Editing a nanobody against a DUF2285 domain-containing protein

The target is a DUF2285 domain-containing protein from Pseudomonadota.

Target sequence: MLRPRLDAPIADEPPNSDQLTDYDEVHVIHYVILLDAERDRVAWEDVAREALLIDPDREPARARRAYETHLARARWMANSGWQQMLRAGGVNDLRRHAPD

Starting nanobody sequence: QVQLVESGGGLVQAGGSLRLSCAASGRTFSTYNMGWFRQAPGKEREIVGAINALGDSTYYADSVRGRVTISRDYAQNTVYLQMNSLKPEDTAVYYCAALRLGRSRNITSPSSYRYWGQGTQVTVSS

Co-folded model of the target and the binder:
Amino acid sequence: MLRPRLDAPIADEPPNSDQLTDYDEVHVIHYVILLDAERDRVAWEDVAREALLIDPDREPARARRAYETHLARARWMANSGWQQMLRAGGVNDLRRHAPD
Amino acid sequence: QVQLVESGGGLVQAGGSLRLSCAASGRTFSTYNMGWFRQAPGKEREIVGAINALGDSTYYADSVRGRVTISRDYAQNTVYLQMNSLKPEDTAVYYCAALRLGRSRNITSPSSYRYWGQGTQVTVSS
Repeated sequence: MLRPRLDAPIADEPPNSDQLTDYDEVHVIHYVILLDAERDRVAWEDVAREALLIDPDREPARARRAYETHLARARWMANSGWQQMLRAGGVNDLRRHAPD
Repeated sequence: QVQLVESGGGLVQAGGSLRLSCAASGRTFSTYNMGWFRQAPGKEREIVGAINALGDSTYYADSVRGRVTISRDYAQNTVYLQMNSLKPEDTAVYYCAALRLGRSRNITSPSSYRYWGQGTQVTVSS
């Protein structure tokens, strides 16, 4: 069951898995923001600061790594993980980023 | 470009409740901080409350604190302002506004917001 938590702690990297994880279920909104921001060409620094809550001016390497790994996971979620979420009562926001 | 349309305004007696809605058209609602502002006749537009793009942080003006709640629905591209215990001094035109993340860290200033709705009238009678 999807259970987004907007206050959930952000890891430096999402867990690496070919399956939907508990981390993914609580961070769905973060993934939606990452995908929308990439499409609209929002600077990665602004996304890291405001959605991943890591200050790129103070911790640039950590912020960039978190951005890249979470964006990669968000793309997986939109392609493969979204289908697993549909079986668990999925989130419509990720569908608009799914490949056609 | 983002278009915003407010709804849910109307006439209500003091002590009553209203829920305002702000529907955002466009495909990138999730990357916007959203604010609710109001303007009474002869007064300047003032913040009522704001919610950041992630939705984990909210702000409420002192004049409405404890009486209003802002929420957002990412699936419906909509922001809500639930207003309770309404008073005659809450009478105003209420505006929804949008500020893309990264453009300003001050989400309480009207000058930070680029996109505005047309407004919806709220009238509270005593």

However believable they seem, the structures and binding effects described here are computed, not measured.

Problem: What happens when the starting nanobody, our first parent, receives S30H in CDR1 and R100Y in CDR3?

Solution: The pair is expected to hurt badly. In the parent, binder Ser30 rests against target Ile33 and hydrogen-bonds to target Asp36, while binder Arg100 lies on target Val42. With both rings installed, no reliable binding pose emerges, so neither edit can be singled out.

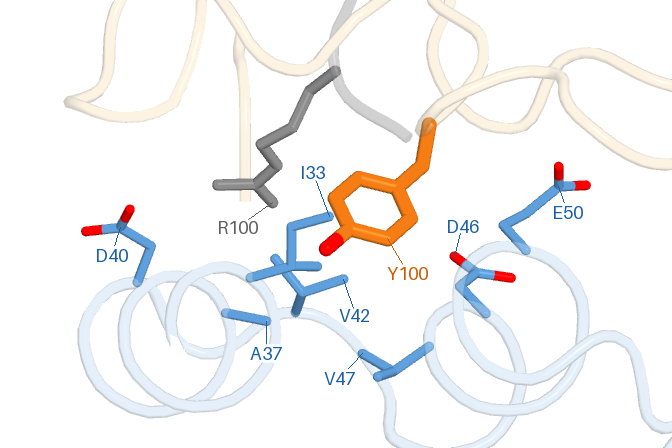
R100Y near target Asp40 and Val42, with the old side chain gray, the new one orange and target residues blue. Each close-up shows one of several predicted models, with close polar atoms joined by dashes; only those that persist from model to model count as bonds in the text.

Problem: How does L101E, in CDR3, fare alone?

Solution: It is predicted to be severely damaging. Binder Leu101 covers target Val42, Asp46, Val47 and Glu50, and the glutamate design cannot be placed with confidence. A carboxylate probably suits neither the hydrophobic valines nor the acids beside them.

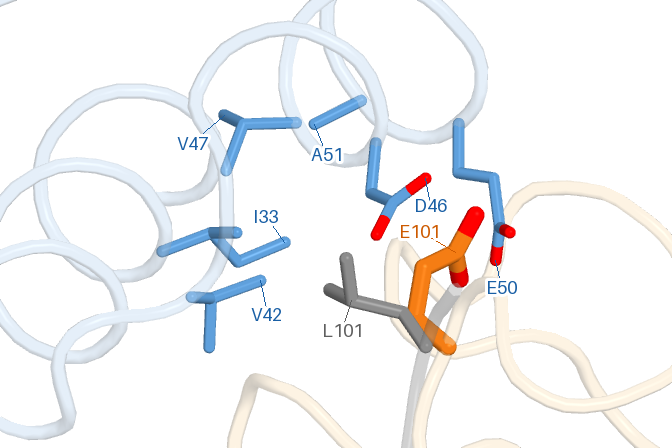
L101E overlaid on the parent's pose, among target Val42, Asp46, Val47 and Glu50.

Problem: What about R27K and S30N in CDR1, with L54V in CDR2?

Solution: Together they are expected to hurt greatly. Binder Arg27 touches target Arg39 despite their like charges and makes a backbone hydrogen bond with it, while binder Leu54 leans on target His30 and Ile33. Each edit keeps its residue's broad chemical class, yet the design has no dependable pose to show what fails.

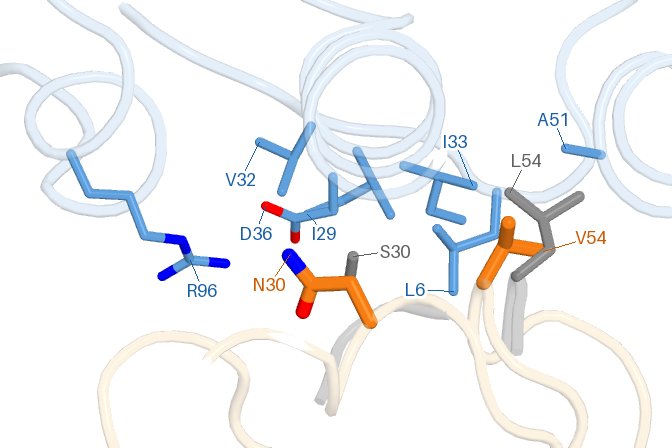
L54V and S30N overlaid on the parent's pose, near target Ile29, Ile33 and Asp36.

Problem: Suppose each CDR takes an edit: T28S, L54I and L101R. What follows?

Solution: Heavy damage is predicted, and the binding geometry becomes uncertain. The parent's Thr28 sits against target Asp40. Arginine at binder position 101 could complement the target's acids but may be a poor cover for its valines, although the accompanying edits leave that untested.

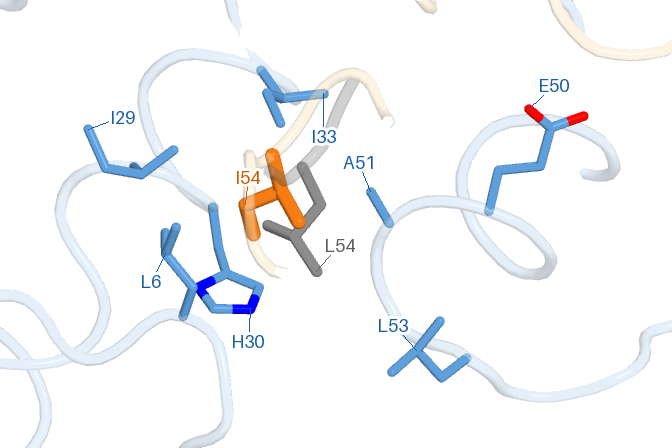
L54I superimposed on the parent's pose, beside target Ile29, His30 and Ile33.

Problem: Do L54S and G55M in CDR2, with G102R in CDR3, help or hurt?

Solution: They are expected to hurt considerably. Binder Gly55 only grazes target Leu6, and binder Gly102 hydrogen-bonds through its backbone to target Glu50. No convincing pose remains. Losing the leucine's hydrophobic surface could be responsible, as could putting long side chains where glycines stood.

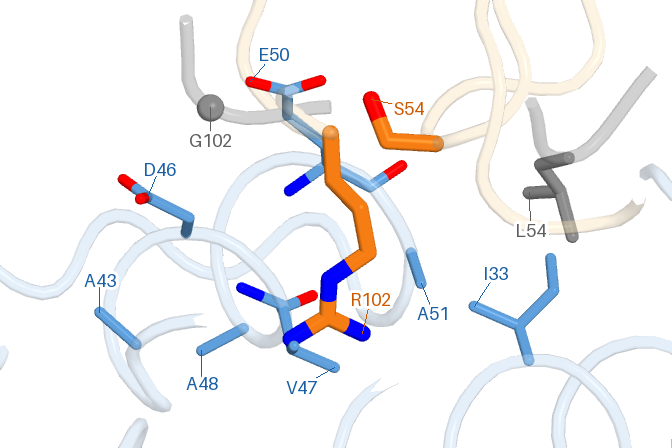
L54S and G102R on the parent's pose, with target Ile33, Asp46 and Glu50.

Problem: What does the single CDR1 edit T31D do?

Solution: This design is predicted to be much worse. Binder Thr31 nestles against target Asp36 and Ala37, whereas the aspartate version finds no trustworthy placement. Repulsion from target Asp36 is a reasonable inference.

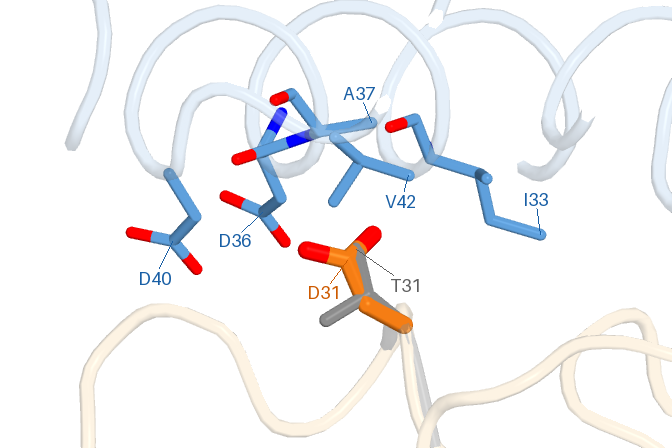
T31D overlaid on the parent's pose, facing target Asp36, Ala37 and Asp40.

Problem: How does CDR1 respond to R27D, T28K and S30V together?

Solution: The combination is predicted to be very damaging. On paper, binder Asp27 complements target Arg39, and binder Lys28 complements target Asp40. But valine lacks the hydroxyl that binder Ser30 offers target Asp36, and no credible pose supports either charge pair.

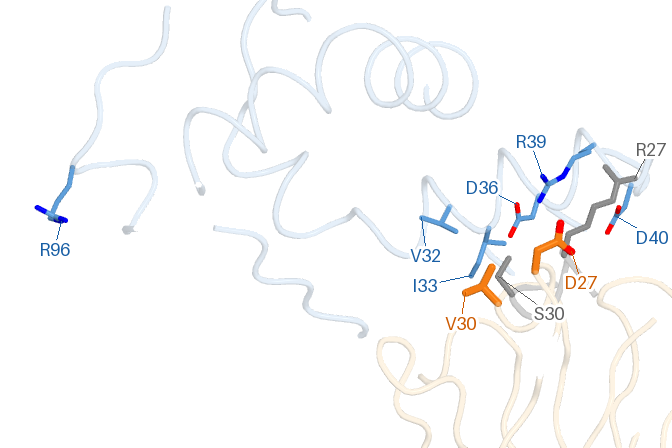
S30V and R27D with target Ile33, Asp36 and Arg39.

Problem: Staying in CDR1, what comes of T28S with N33H?

Solution: These edits are expected to help, and the design becomes the parent. Binder Ser28 hydrogen-bonds to target Asp40, which threonine merely touched, and also meets target Asp36. Binder His33 hydrogen-bonds to target Glu50, which asparagine hardly reached. Better pairing with these acids plausibly outweighs the lost backbone bond from binder Arg27 to target Arg39, though the credit cannot be divided.

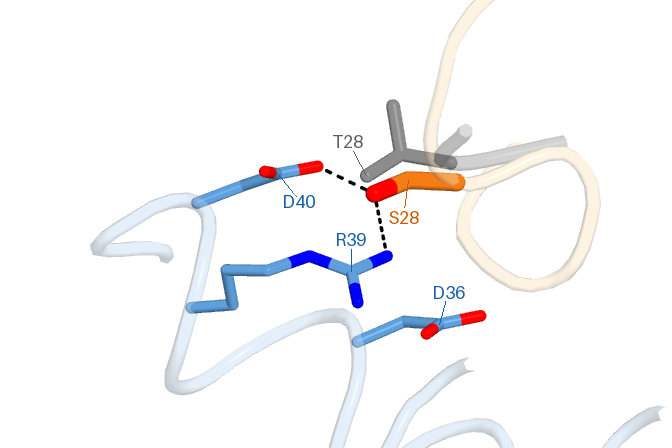
T28S beside target Asp36, Arg39 and Asp40.

Problem: On this parent, what is the effect of S28N, L54I and the CDR3 edit R105L?

Solution: A large loss in binding is predicted. Replacing binder Arg105 removes a positive charge near target Arg49, but the design also alters binder Ser28, the partner of target Asp40, and binder Leu54, which lies on target Ile29, His30 and Ile33. The pose is too uncertain to separate these effects.

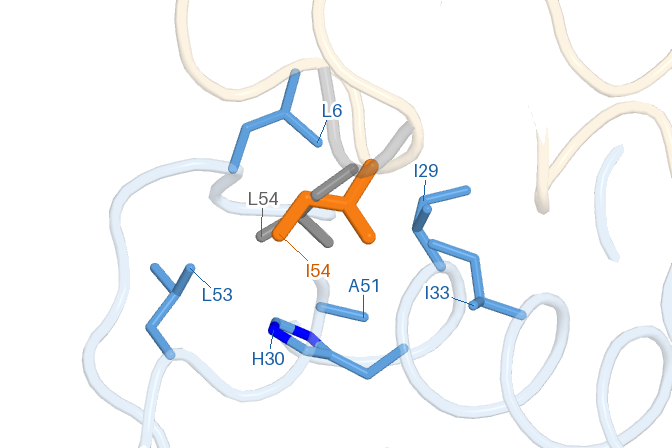
L54I laid over the parent's pose, near target Ile29, His30 and Ile33.

Problem: What does S30L do by itself?

Solution: It is expected to hurt severely. Binder Leu30 touches target Val32, giving up serine's contact with target Ile33 and its hydrogen bond to target Asp36. Binder Leu54 also leaves target Ile29, and binder Arg100 leaves target Val42. The site appears to need a small side chain bearing a hydroxyl.

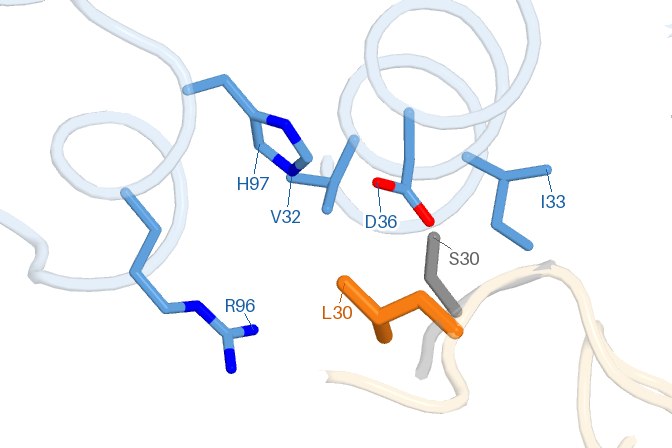
S30L among target Val32, Ile33 and Asp36.

Problem: And R100Q by itself?

Solution: The edit is predicted to be advantageous and is carried forward. Binder Arg100 lay against target Asp40 and Val42; glutamine keeps the valine contact and hydrogen-bonds to the aspartate. A neutral amide with suitable reach apparently serves better here than an opposite charge that forms no salt bridge.

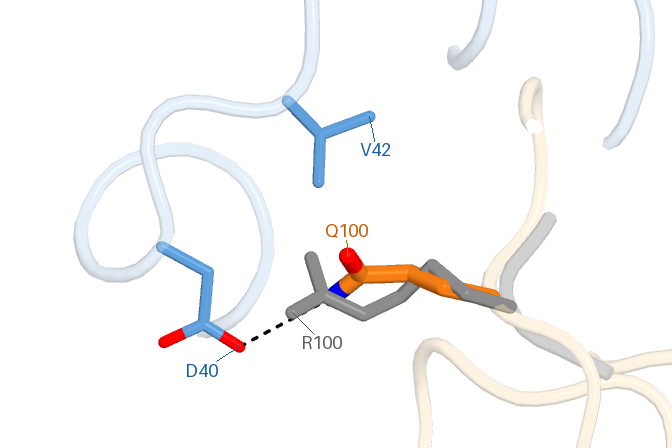
R100Q next to target Asp40 and Val42.

Problem: Where do S28K, S30M and the CDR2 edit D56I lead?

Solution: They are expected to hurt. Binder Lys28 trades serine's bond to target Asp40 for a salt bridge with target Asp93. Binder Met30 spreads over target Ile29, Val32, Ile33 and Asp36 without serine's hydrogen bond, and binder Ile56 reaches target Leu6 and Asp7. The pose shifts, and binder Leu54 comes off target Ile29 and Ile33. The new contacts seemingly do not repay those lost.

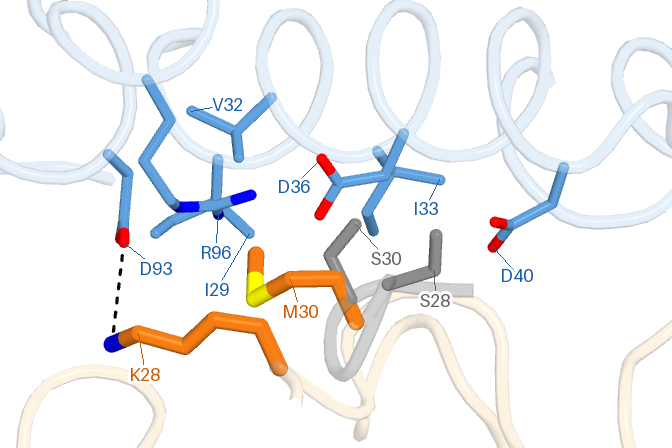
S30M and S28K with target Ile33, Asp36, Asp40 and Asp93.

Problem: What results from D56S and S57R in CDR2, plus L101I?

Solution: This set is expected to help, and all three edits pass into the parent. Binder Ile101 keeps target Val42, Val47 and Glu50 but releases target Asp46. Binder Ser56 only brushes target Leu6, and binder Arg57 has no lasting partner. Binder Leu54 exchanges target Ile29 for Leu53, binder Arg105 settles against target Arg49, and binder His33 and Gly102 lose their hydrogen bonds to target Glu50. These contacts do not clearly explain the gain; a more positive CDR2 may suit this acidic surface.

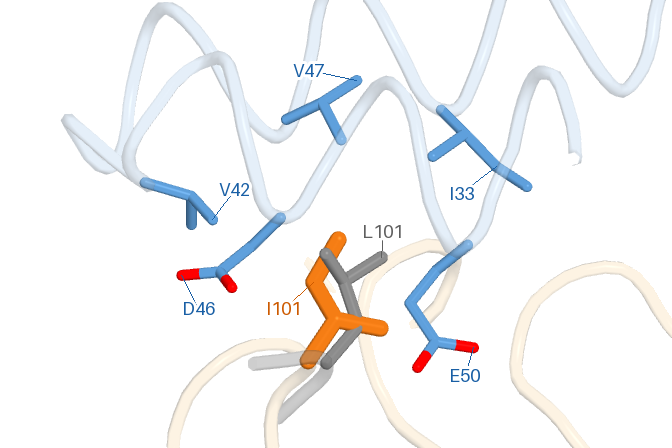
L101I against target Val42, Asp46, Val47 and Glu50.

Problem: How do S28Q, A53Y and R105K, one in each CDR, play out?

Solution: They are predicted to be highly damaging. Binder Tyr53 reaches further than alanine, contacting target Ile33 and hydrogen-bonding to the backbone of target Glu50 and Ala51. However, binder Gln28 moves to target Arg96, and binder Lys105 makes no steady contact. Target Asp40 loses its bonds from binder positions 28 and 100, and a new one from binder Thr31 seems insufficient compensation.

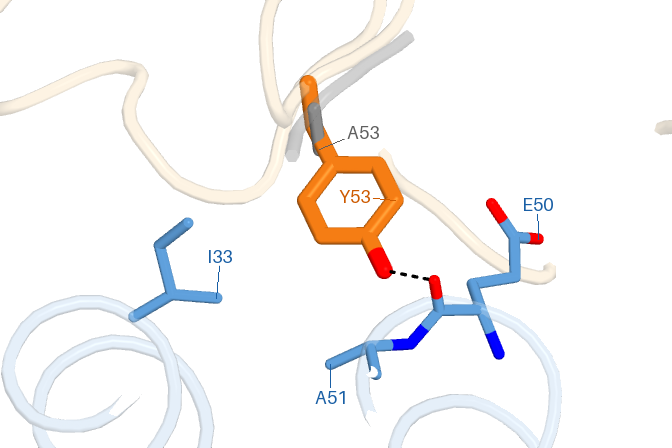
A53Y beside target Ile33, Glu50 and Ala51.

Problem: What should we expect from S30R, G102N and R105D?

Solution: The prediction is a steep decline. Binder Arg30 forms salt bridges with target Asp36 and Asp93 but approaches the positive target Arg96. Binder Asn102 scarcely meets target Asp46, and binder Asp105 fails to pair with target Arg49. Meanwhile binder Ser28 and Gln100 lose their bonds to target Asp40, and binder Leu54 leaves target Ile33. Bulk at binder position 30 may again be unsettling the interface.

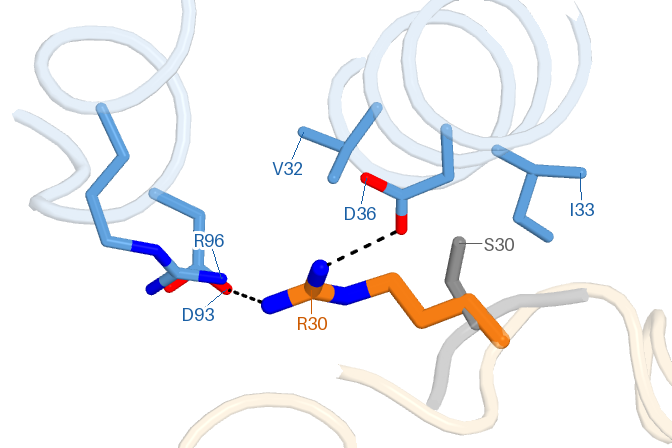
S30R among target Asp36, Asp93 and Arg96.

Problem: What difference does G102Y make in CDR3?

Solution: It is expected to hurt. Glycine only skimmed target Asp46, while tyrosine lies on both that residue and target Val42. The ring seems to displace its neighbours: binder Gln100 loses its bond to target Asp40 and its contact with target Val42, and binder Ile101 loses target Val47. A new salt bridge from binder Arg27 to target Asp40 and a hydrogen bond from binder Ser28 to target Arg39 apparently fall short.

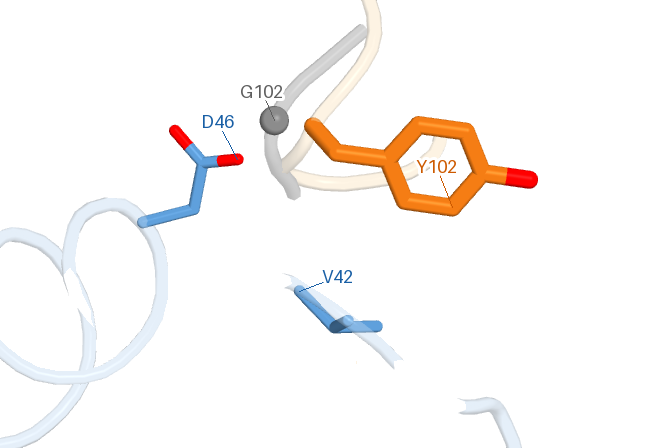
G102Y with target Val42 and Asp46.

Problem: How does CDR2 take A53E with R57Y?

Solution: The pair is predicted to be damaging. Binder Glu53 contacts target Ile33 and Glu50, putting acid beside acid, while binder Tyr57, like the arginine, has no stable partner. Binder His33 and Gly102 regain their bonds to target Glu50, but binder Leu54 loses target Leu53. Both edits make the loop more negative, which may explain the cost.

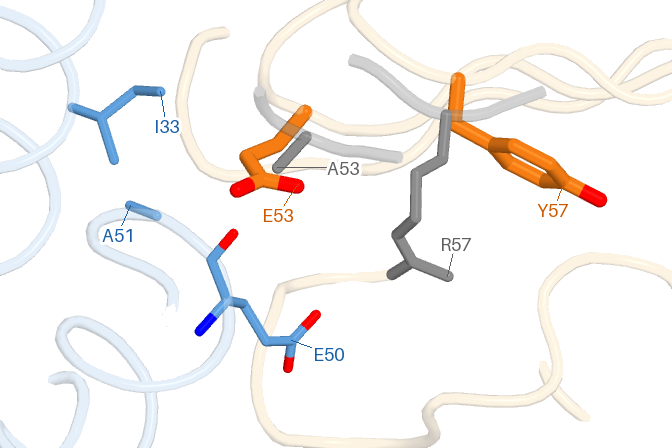
A53E and R57Y, shown with target Ile33, Glu50 and Ala51.

Problem: What happens with T31I and I101V?

Solution: They are predicted to be tolerated, with no clear change, so the parent stays. Binder Ile31 adds target Ile33 and Asp40 to threonine's contacts, while binder Val101 leaves the target's valines and touches its Asp46 and Glu50. Binder Ser28 gains a hydrogen bond to target Arg39 as binder Gln100 loses its bond to target Asp40. Gains and losses may simply cancel.

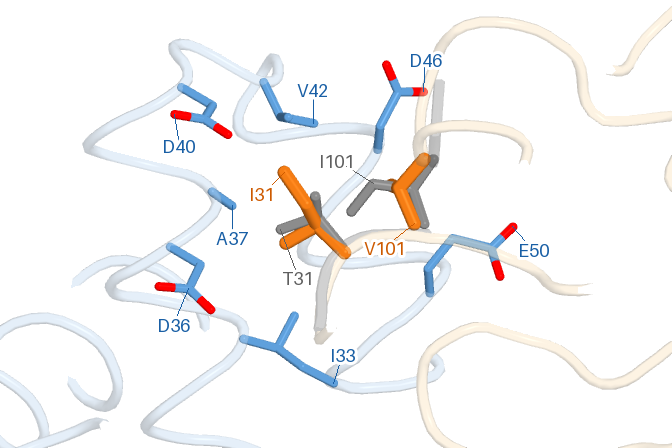
T31I and I101V with target Ile33, Asp40, Val42 and Glu50.

The best design carries T28S, N33H, D56S, S57R, R100Q and L101I. It is predicted to bind far better than the starting nanobody, with a confidently modelled interface.

Final sequence: QVQLVESGGGLVQAGGSLRLSCAASGRSFSTYHMGWFRQAPGKEREIVGAINALGSRTYYADSVRGRVTISRDYAQNTVYLQMNSLKPEDTAVYYCAALQIGRSRNITSPSSYRYWGQGTQVTVSS

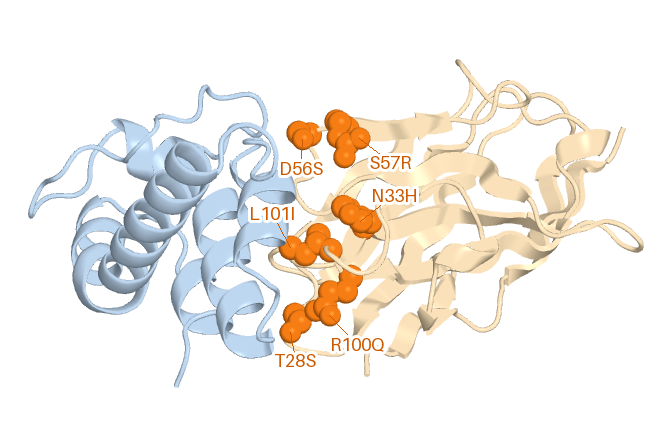
The final complex, with the target pale blue, the binder pale orange and side chains that differ from the start as orange spheres.

What, then, does this target want? The predictions favor neutral hydrogen-bonding side chains facing its aspartates: binder Ser30 for target Asp36, and binder Ser28 and Gln100 for target Asp40. Every design replacing binder Ser30 fares worse, though only leucine is tested alone. They also favor aliphatic side chains on its hydrophobic patches, with binder Leu54 on target His30, Ile33 and Leu53, and binder Ile101 on target Val42 and Val47. Binder His33 beside target Glu50 and a more positive CDR2 accompany gains, but neither is isolated.

The predictions argue against acids at binder positions 31 and 101, and possibly 53, and against bulk at binder positions 30 and 102. Above all, they discourage buying a new salt bridge or extra packing at the price of the contacts around target Ile33, Asp40 and Val42.